# Shaping a minibinder against a DUF3299 domain

The starting design is a 79-residue helical minibinder that rests its first and third helices against a DUF3299 domain-containing protein from Opitutae. All structures here are computed, and every effect on binding is a model's judgment of the interface, not a measurement.

Target: MKAPLSPSLRPLLLAGLLLAIATPGRTADEPAIAVGFERLASYEFTAPPDESKAKEADAQIPAAVRELDAKKVAVTGFMLPVKMEEGLVTEFLLVKDPMMCCYGVMPKVNEWVVVKMNGKGVAPLMDVPITFEGTLAVGQLYEGGYLTGLYLLKGDRRVETKG

Starting binder: NRERERERERILQRMREMLLKPLRKFVKNNPEIDEEEEEALEEALDEIEEMDDDDFFKAFFKLFIRIYYLVQRKKAARQ

In silico complex, binder last:
């Protein structure tokens, strides 16, 4: 039996119940904007031929999406791990639909959010929607010359997934 | 503790299988991927399958992105 941080952690456990610890809310920071893929994937995005053309491709991101840049948001999706440290996931995608690969359909680059945890990693979770709160950066992400995403969430914590 | 670690390992093994199988099927069945490309991608998938968890997921994501670009470029070239 692991020793939780304290008995009052039980609900923590609920990963989502940490919203309940924000229950006093009276001193809470600005509430996070709930953001879904109906907004984040509401447009077509064509990756530029190479990174040198990335600036021109920025125009494809609608103003309604770009205004989320630097905002505190809560994003719900399905986990696809990208980086592990000591059995915990420290970087992952939140994907709109985890079953797309099963149906032979590749997700589009605006159908996932890249999450990098600011603190401790999270346990791997499969086939359940999870919600992460943090600061969103909207813009093209490149690694090794390839576009790897349009959204980076600096993940602060997992919060309860609303129904 | 050890039981939670074993559970995490089982989840990760299942995730690896659920990621690999559909991507292999996609590579094999996608008309935009020619025989030479398919062979190279299948070899890359075989190499990734042998990696431990710390390397597997990052390598899988990189390969997924490369396949995404390959297919998108071929579709764009036909337009």
């Amino acid at each position: 039996m692991k020793a939780p941080l304290s008995p009052s952690l039980r609900p923590l456990l609920l990963a989502g119940l940490l919203l309940a610890i924000a229950t006093p809310g009276r001193t809470a920071d600005e509430p996070a904007i709930a953001v879904g893929f109906e907004r984040l994937a509401s447009y077509e995005f064509t990756a530029p031929p190479d990174e040198s053309k990335a600036k021109e491709a920025d125009a494809q991101i609608p103003a309604a999406v770009r205004e989320l840049d630097a905002k505190k948001v809560a994003v719900t999706g399905f986990m696809l791990p990208v980086k592990m440290e000591e059995g915990l996931v420290t970087e992952f995608l939140l994907v709109k639909d985890p079953m797309m690969c099963c149906y032979g359909v590749m997700p589009k680059v605006n159908e996932w959010v890249v999450v990098k945890m600011n603190g401790k990693g999270v346990a791997p979770l499969m086939d359940v929607p999870i919600t992460f709160e943090g600061t969103l950066a909207v813009g093209q992400l490149y690694e090794g010359g390839y576009l790897t995403g349009l959204y980076l969430l600096k993940g602060d914590r997992r919060v309860e997934t609303k129904g | 503790n050890r039981e939670r670690e074993r559970e995490r390992e089982r989840i990760l093994q299942r995730m690896r299988e659920m990621l690999l199988k559909p991507l292999r099927k996609f590579v094999k069945n996608n008309p935009e991927i020619d025989e030479e490309e398919e062979e190279a991608l299948e070899e890359a998938l075989d190499e990734i399958e042998e990696m431990d968890d710390d390397d597997f997921f990052k390598a899988f994501f990189k390969l997924f992105i490369r396949i995404y670009y390959l297919v998108q470029r071929k579709k764009a070239a036909r337009q």

Helix 1 runs past target P124, M126 and L80. Helix 3 lays a row of mostly aromatic side chains from target V82 toward W112 and Y146. Swaps always refer to the binder, and each candidate is made from the current lead, initially this design.

## The edges of the contact patch

The first candidate is D53F+K58S. Binder D53 grazes target M84, and K58 forms a backbone-to-backbone hydrogen bond with target V82. The candidate is predicted to grip far less firmly than the start. F53 settles against M84, but the hydrogen bond disappears and binder L12 loses M84. The new ring may compete with helix 1 for that spot.

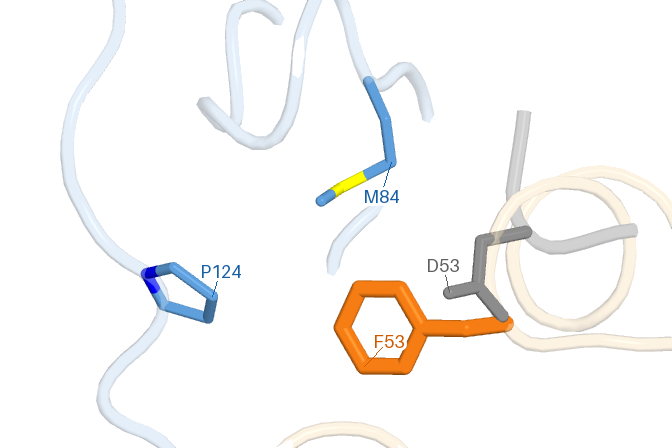
D53F beside target M84 and P124, with the old side chain gray, the new one orange and target residues blue. Here and below, any dashes link polar atoms that lie close in one sampled model; a bond that most other predictions lack is treated as absent in the text.

In Y69N+A76L, the original tyrosine touches target A47, Y146 and L147 and hydrogen-bonds to the L147 backbone, while the alanine has no steady contact. The computed call is favorable, making this the current lead. N69 keeps Y146 and the hydrogen bond, and L76 reaches target P48 and P49. Leucine against proline rings plausibly adds nonpolar contact, though the swaps cannot be credited separately.

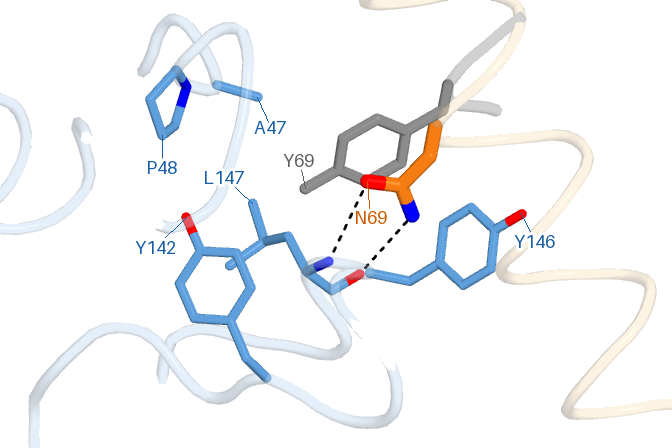
Y69N among target A47, P48, Y142, Y146 and L147.

I11T+M18S+D53L alters binder I11, on target P124, M18, on target M126, and D53, now without a steady partner. The prediction places it above the current lead, which it replaces. T11 keeps P124, S18 only brushes M126, and L53 brushes M84. Binder M15 trades target L125 for M79, and F60 gains target L80. The benefit may come from these neighbors settling differently.

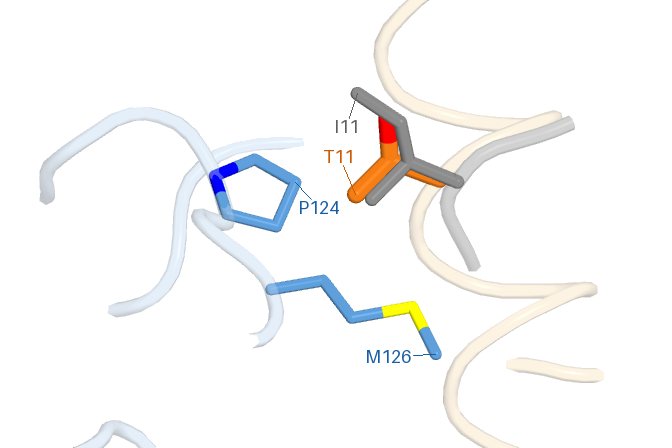
I11T with target P124 and M126.

## The middle of helix 3

L23I+F60Y+F64H changes a leucine that skims target M106, a phenylalanine on target L80, and another on target M106, P107 and W112. It is modelled as far less sticky than the current lead. Y60 and H64 keep those partners, while I23 has none. Both rings become more polar, which probably suits this greasy surface poorly.

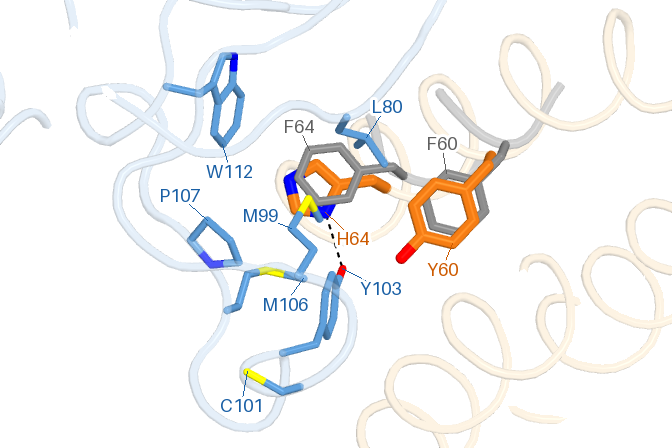
F64H and F60Y near target L80, M106, P107 and W112.

Consider I65N+N69D. Binder I65 contacts target W112, Y146 and T148, and N69 holds the bond to the L147 backbone. If tested, the pair is expected to come out far behind the current lead. The binder shifts, D69 disengages, and N65 takes over the hydrogen bond but loses W112 and T148. Polarity at 65 likely sacrifices nonpolar packing, and aspartate lacks asparagine's side-chain hydrogen-bond donor.

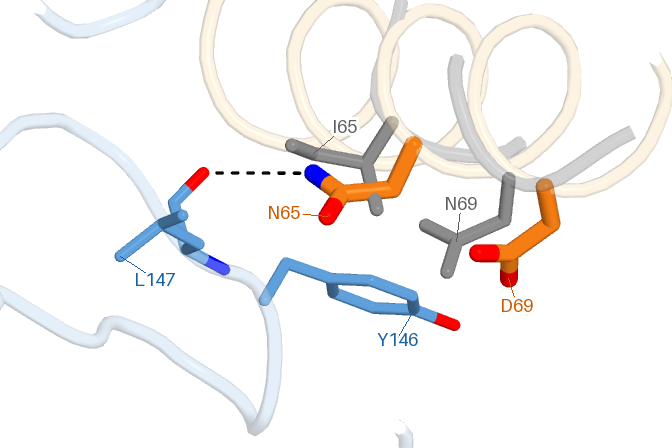
I65N and N69D by target Y146 and L147, with the old binder laid onto the new pose.

M15H+F57R+F61M replaces three neighbors: M15 touches target M79, P81 and M126, F57 covers target P81, V82 and M84, and F61 meets target V82 and L93. The predicted grip is far weaker than the current lead's. The model cannot place this binder reliably, so its contacts are unknown. Putting histidine and charged arginine into a hydrophobic cluster is a plausible cause.

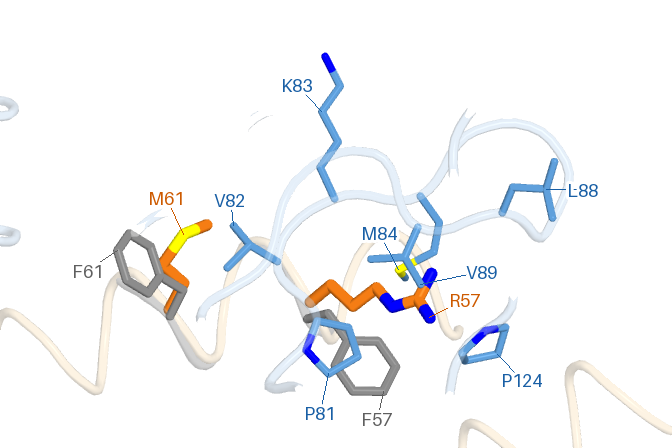
F61M and F57R near target P81, V82 and M84, with the variant laid onto the earlier design's pose.

## The flanks near target M126 and M106

R14K+I67V alters binder R14, against target M126, and I67, against target M106. The computed call is neutral, and the lead stays. Both replacements keep their partners, suggesting that a similar stretch of hydrocarbon is enough at each site.

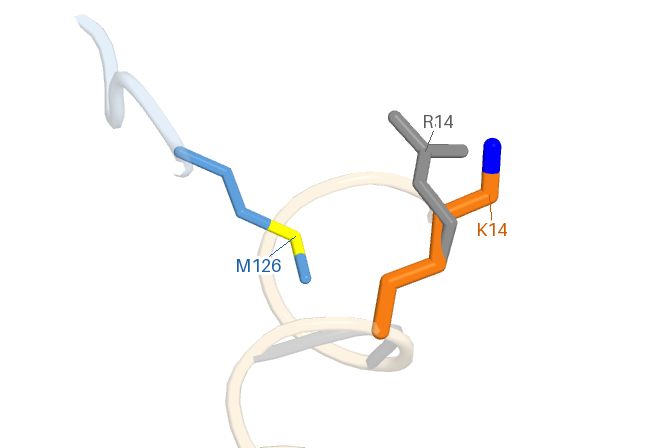
R14K next to target M126.

R14K+K62E+R66K pairs that swap on target M126 with changes at two residues lacking steady contacts. The model ranks it about level with the current lead, so it is not kept. K14 stays on M126, E62 remains free, and K66 reaches target Y146. Binder R73 also gains hydrogen bonds to the backbones of target P49 and G145. Such peripheral additions apparently count for little.

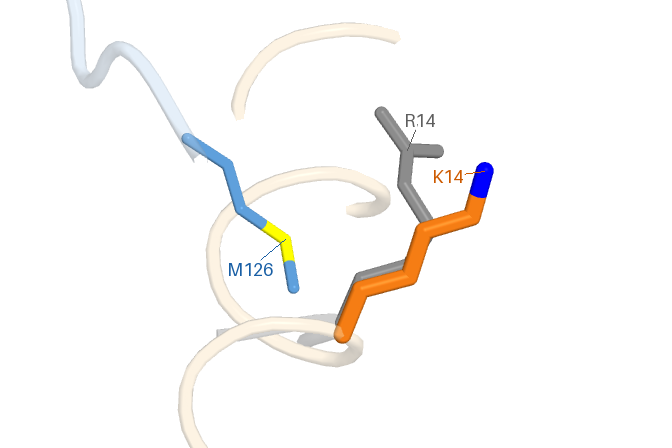
R14K in this candidate, beside target M126.

## Along the strands and toward W112

In P22L+I65F, the proline just grazes target G104, and the isoleucine sits on target W112, Y146 and T148. The binder is predicted to be less sticky than the current lead. L22 reaches target C101 and C102, while F65 gains target L93 and gives up Y146. Binder F60 loses target L80, so the larger ring may disturb the neighboring fit.

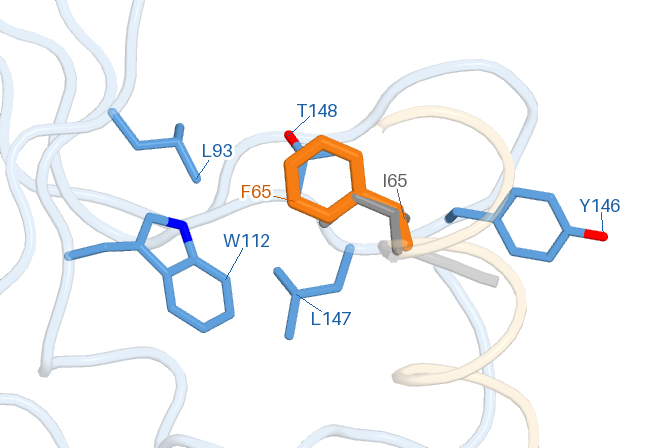
I65F among target L93, W112, Y146, L147 and T148.

M15L+K58W+I65T changes M15, on target M79, P81 and M126, K58, backbone-bonded to target V82, and I65 with the same partners as before. It is expected to finish far behind the current lead. W58 keeps the bond and lies against V82 and K83, but L15 retains only M126 and T65 only T148. Shorter side chains probably leave both sites underfilled.

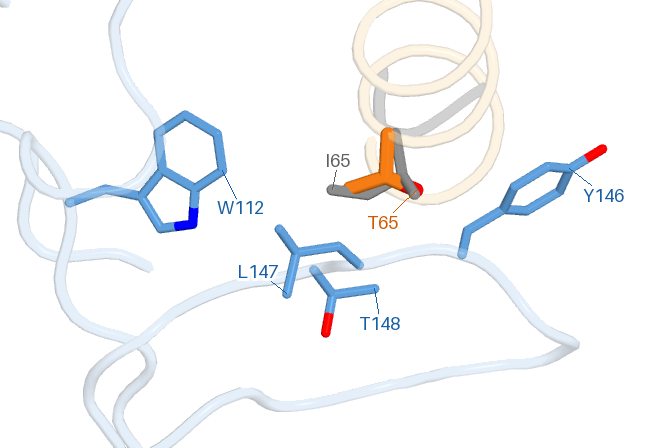
I65T near target W112, Y146, L147 and T148.

S18T+F64Y+Y68E involves S18, brushing target M126, F64, on target M106, P107 and W112, and Y68, spanning target M106, K108, V109 and W112. The modelled grip is far looser than the current lead's. The binder moves, and T18 meets target L80. Y64 hydrogen-bonds to the P107 backbone but loses W112, and E68 makes only glancing contacts. Glutamate probably cannot replace the broad face of a tyrosine.

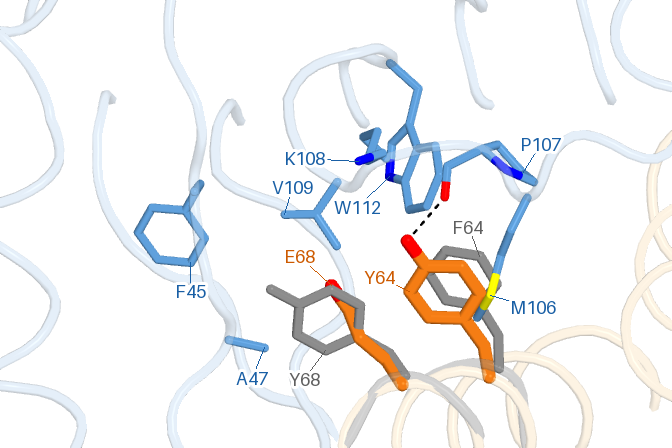
F64Y and Y68E around target M106, P107, K108 and W112, with the old binder laid onto the new pose.

S18L+P22Q+F57L alters two light contacts, with target M126 and G104, and the ring covering target P81, V82 and M84. The computed call is strongly unfavorable. L18 and Q22 both reach target M100, and L57 keeps the same partners, while binder R14 loses target M126 and M15 loses target M79. Leucine may fill site 57 less completely, or the other swaps may displace helix 1.

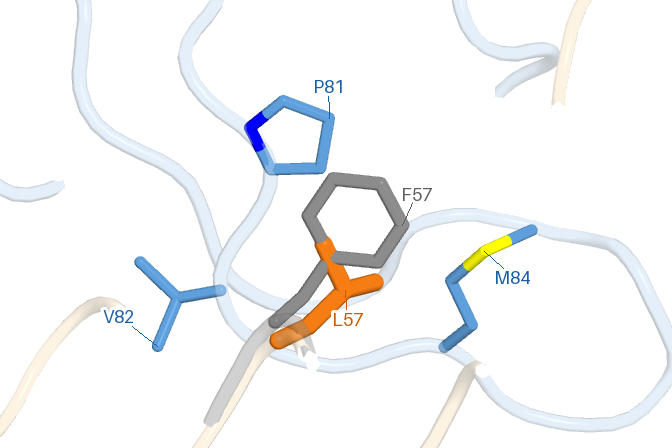
L57 replacing F57 over target P81, V82 and M84.

## Around target P124 and along helix 3

In L12Y+K58A, the leucine bridges target M84 and P124, and the lysine carries the backbone bond to target V82. The prediction is about level with the current lead, which stands. Y12 has no steady contact, and binder R8 and T11 leave P124 as M15 picks it up. A58 keeps the bond, so the lysine side chain seems dispensable. Losing these P124 contacts need not be costly in itself.

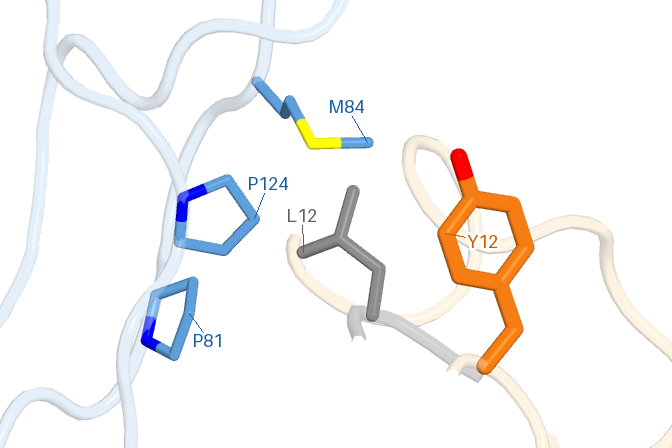
L12Y near target P81, M84 and P124.

R8I+I67V+R73A changes R8, on target L88 and P124, I67, on target M106, and R73, skimming target P49, G145 and Y146. It is modelled as about as sticky as the current lead and is set aside. I8 keeps P124, V67 keeps M106, and A73 touches nothing steadily. Neither arginine's charge appears essential.

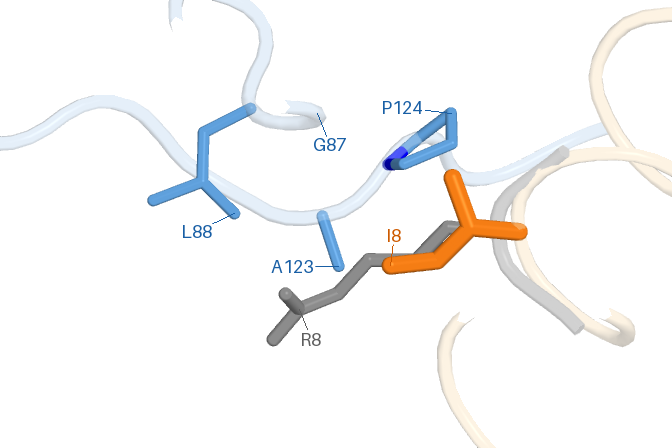
R8I beside target G87, L88, A123 and P124.

F60V+N69K replaces the ring on target L80 and the asparagine that touches target Y146 and bonds to L147. It is expected to land far behind the current lead. V60 loses L80, and K69 keeps Y146 without the hydrogen bond. Valine is probably too short, and lysine poorly placed to reach that backbone.

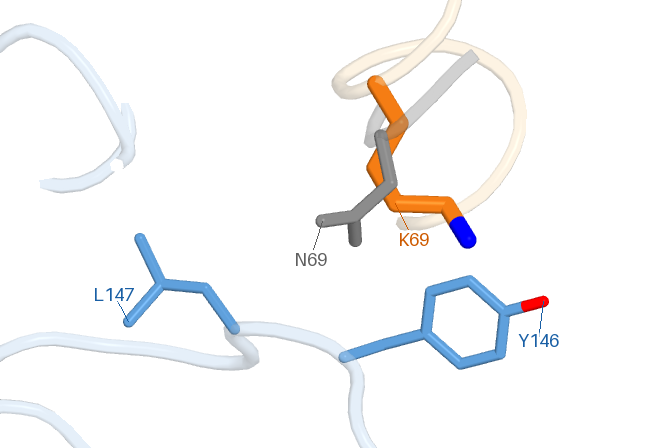
N69K with target Y146 and L147.

F26Y+F57Y+L76E alters F26, on target G104, V105 and M106, F57, on target P81, V82 and M84, and L76, on target P49. The predicted grip is far weaker than the current lead's. All three keep their partners, although binder L12 loses target M84, so contacts explain little. Added hydroxyls and a charge may be costly against nonpolar surfaces.

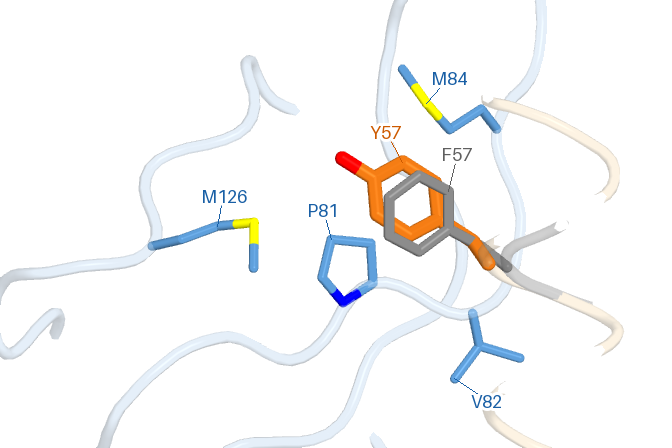
F57Y by target P81, V82, M84 and M126.

## What the target asks of a binder

The best design carries Y69N+A76L and I11T+M18S+D53L. It is predicted to bind far better than the start, with a confidently modelled interface.

Best binder: NRERERERERTLQRMRESLLKPLRKFVKNNPEIDEEEEEALEEALDEIEEMDLDDFFKAFFKLFIRIYNLVQRKKLARQ

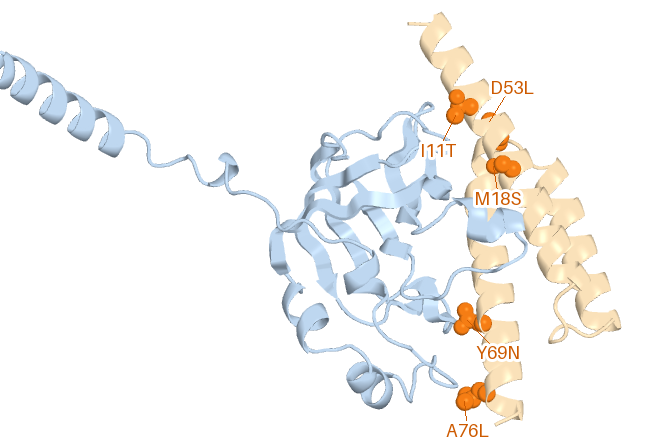
The whole final complex, with the target pale blue, the binder pale orange and side chains that differ from the start as orange spheres.

The predictions favor a largely hydrophobic binder face, though grouped swaps make each positional preference an inference. Phenylalanines at 57, 60 and 61 and methionine at 15 cover the target strand from M79 to M84. F26, F64 and Y68 gather around target M106, and isoleucine at 65 fits between target W112, Y146 and T148. Leucine at 76 extends the face to target P49.

The favored polar contacts go to the target's backbone: from the binder's main chain at 58 to V82, and from asparagine at 69 to L147. Binder positions 8, 12, 14, 62, 66, 67 and 73 tolerate the swaps tried. The predictions argue against charges or hydroxyls in the hydrophobic cluster, smaller side chains at its center, and a charged residue at 69.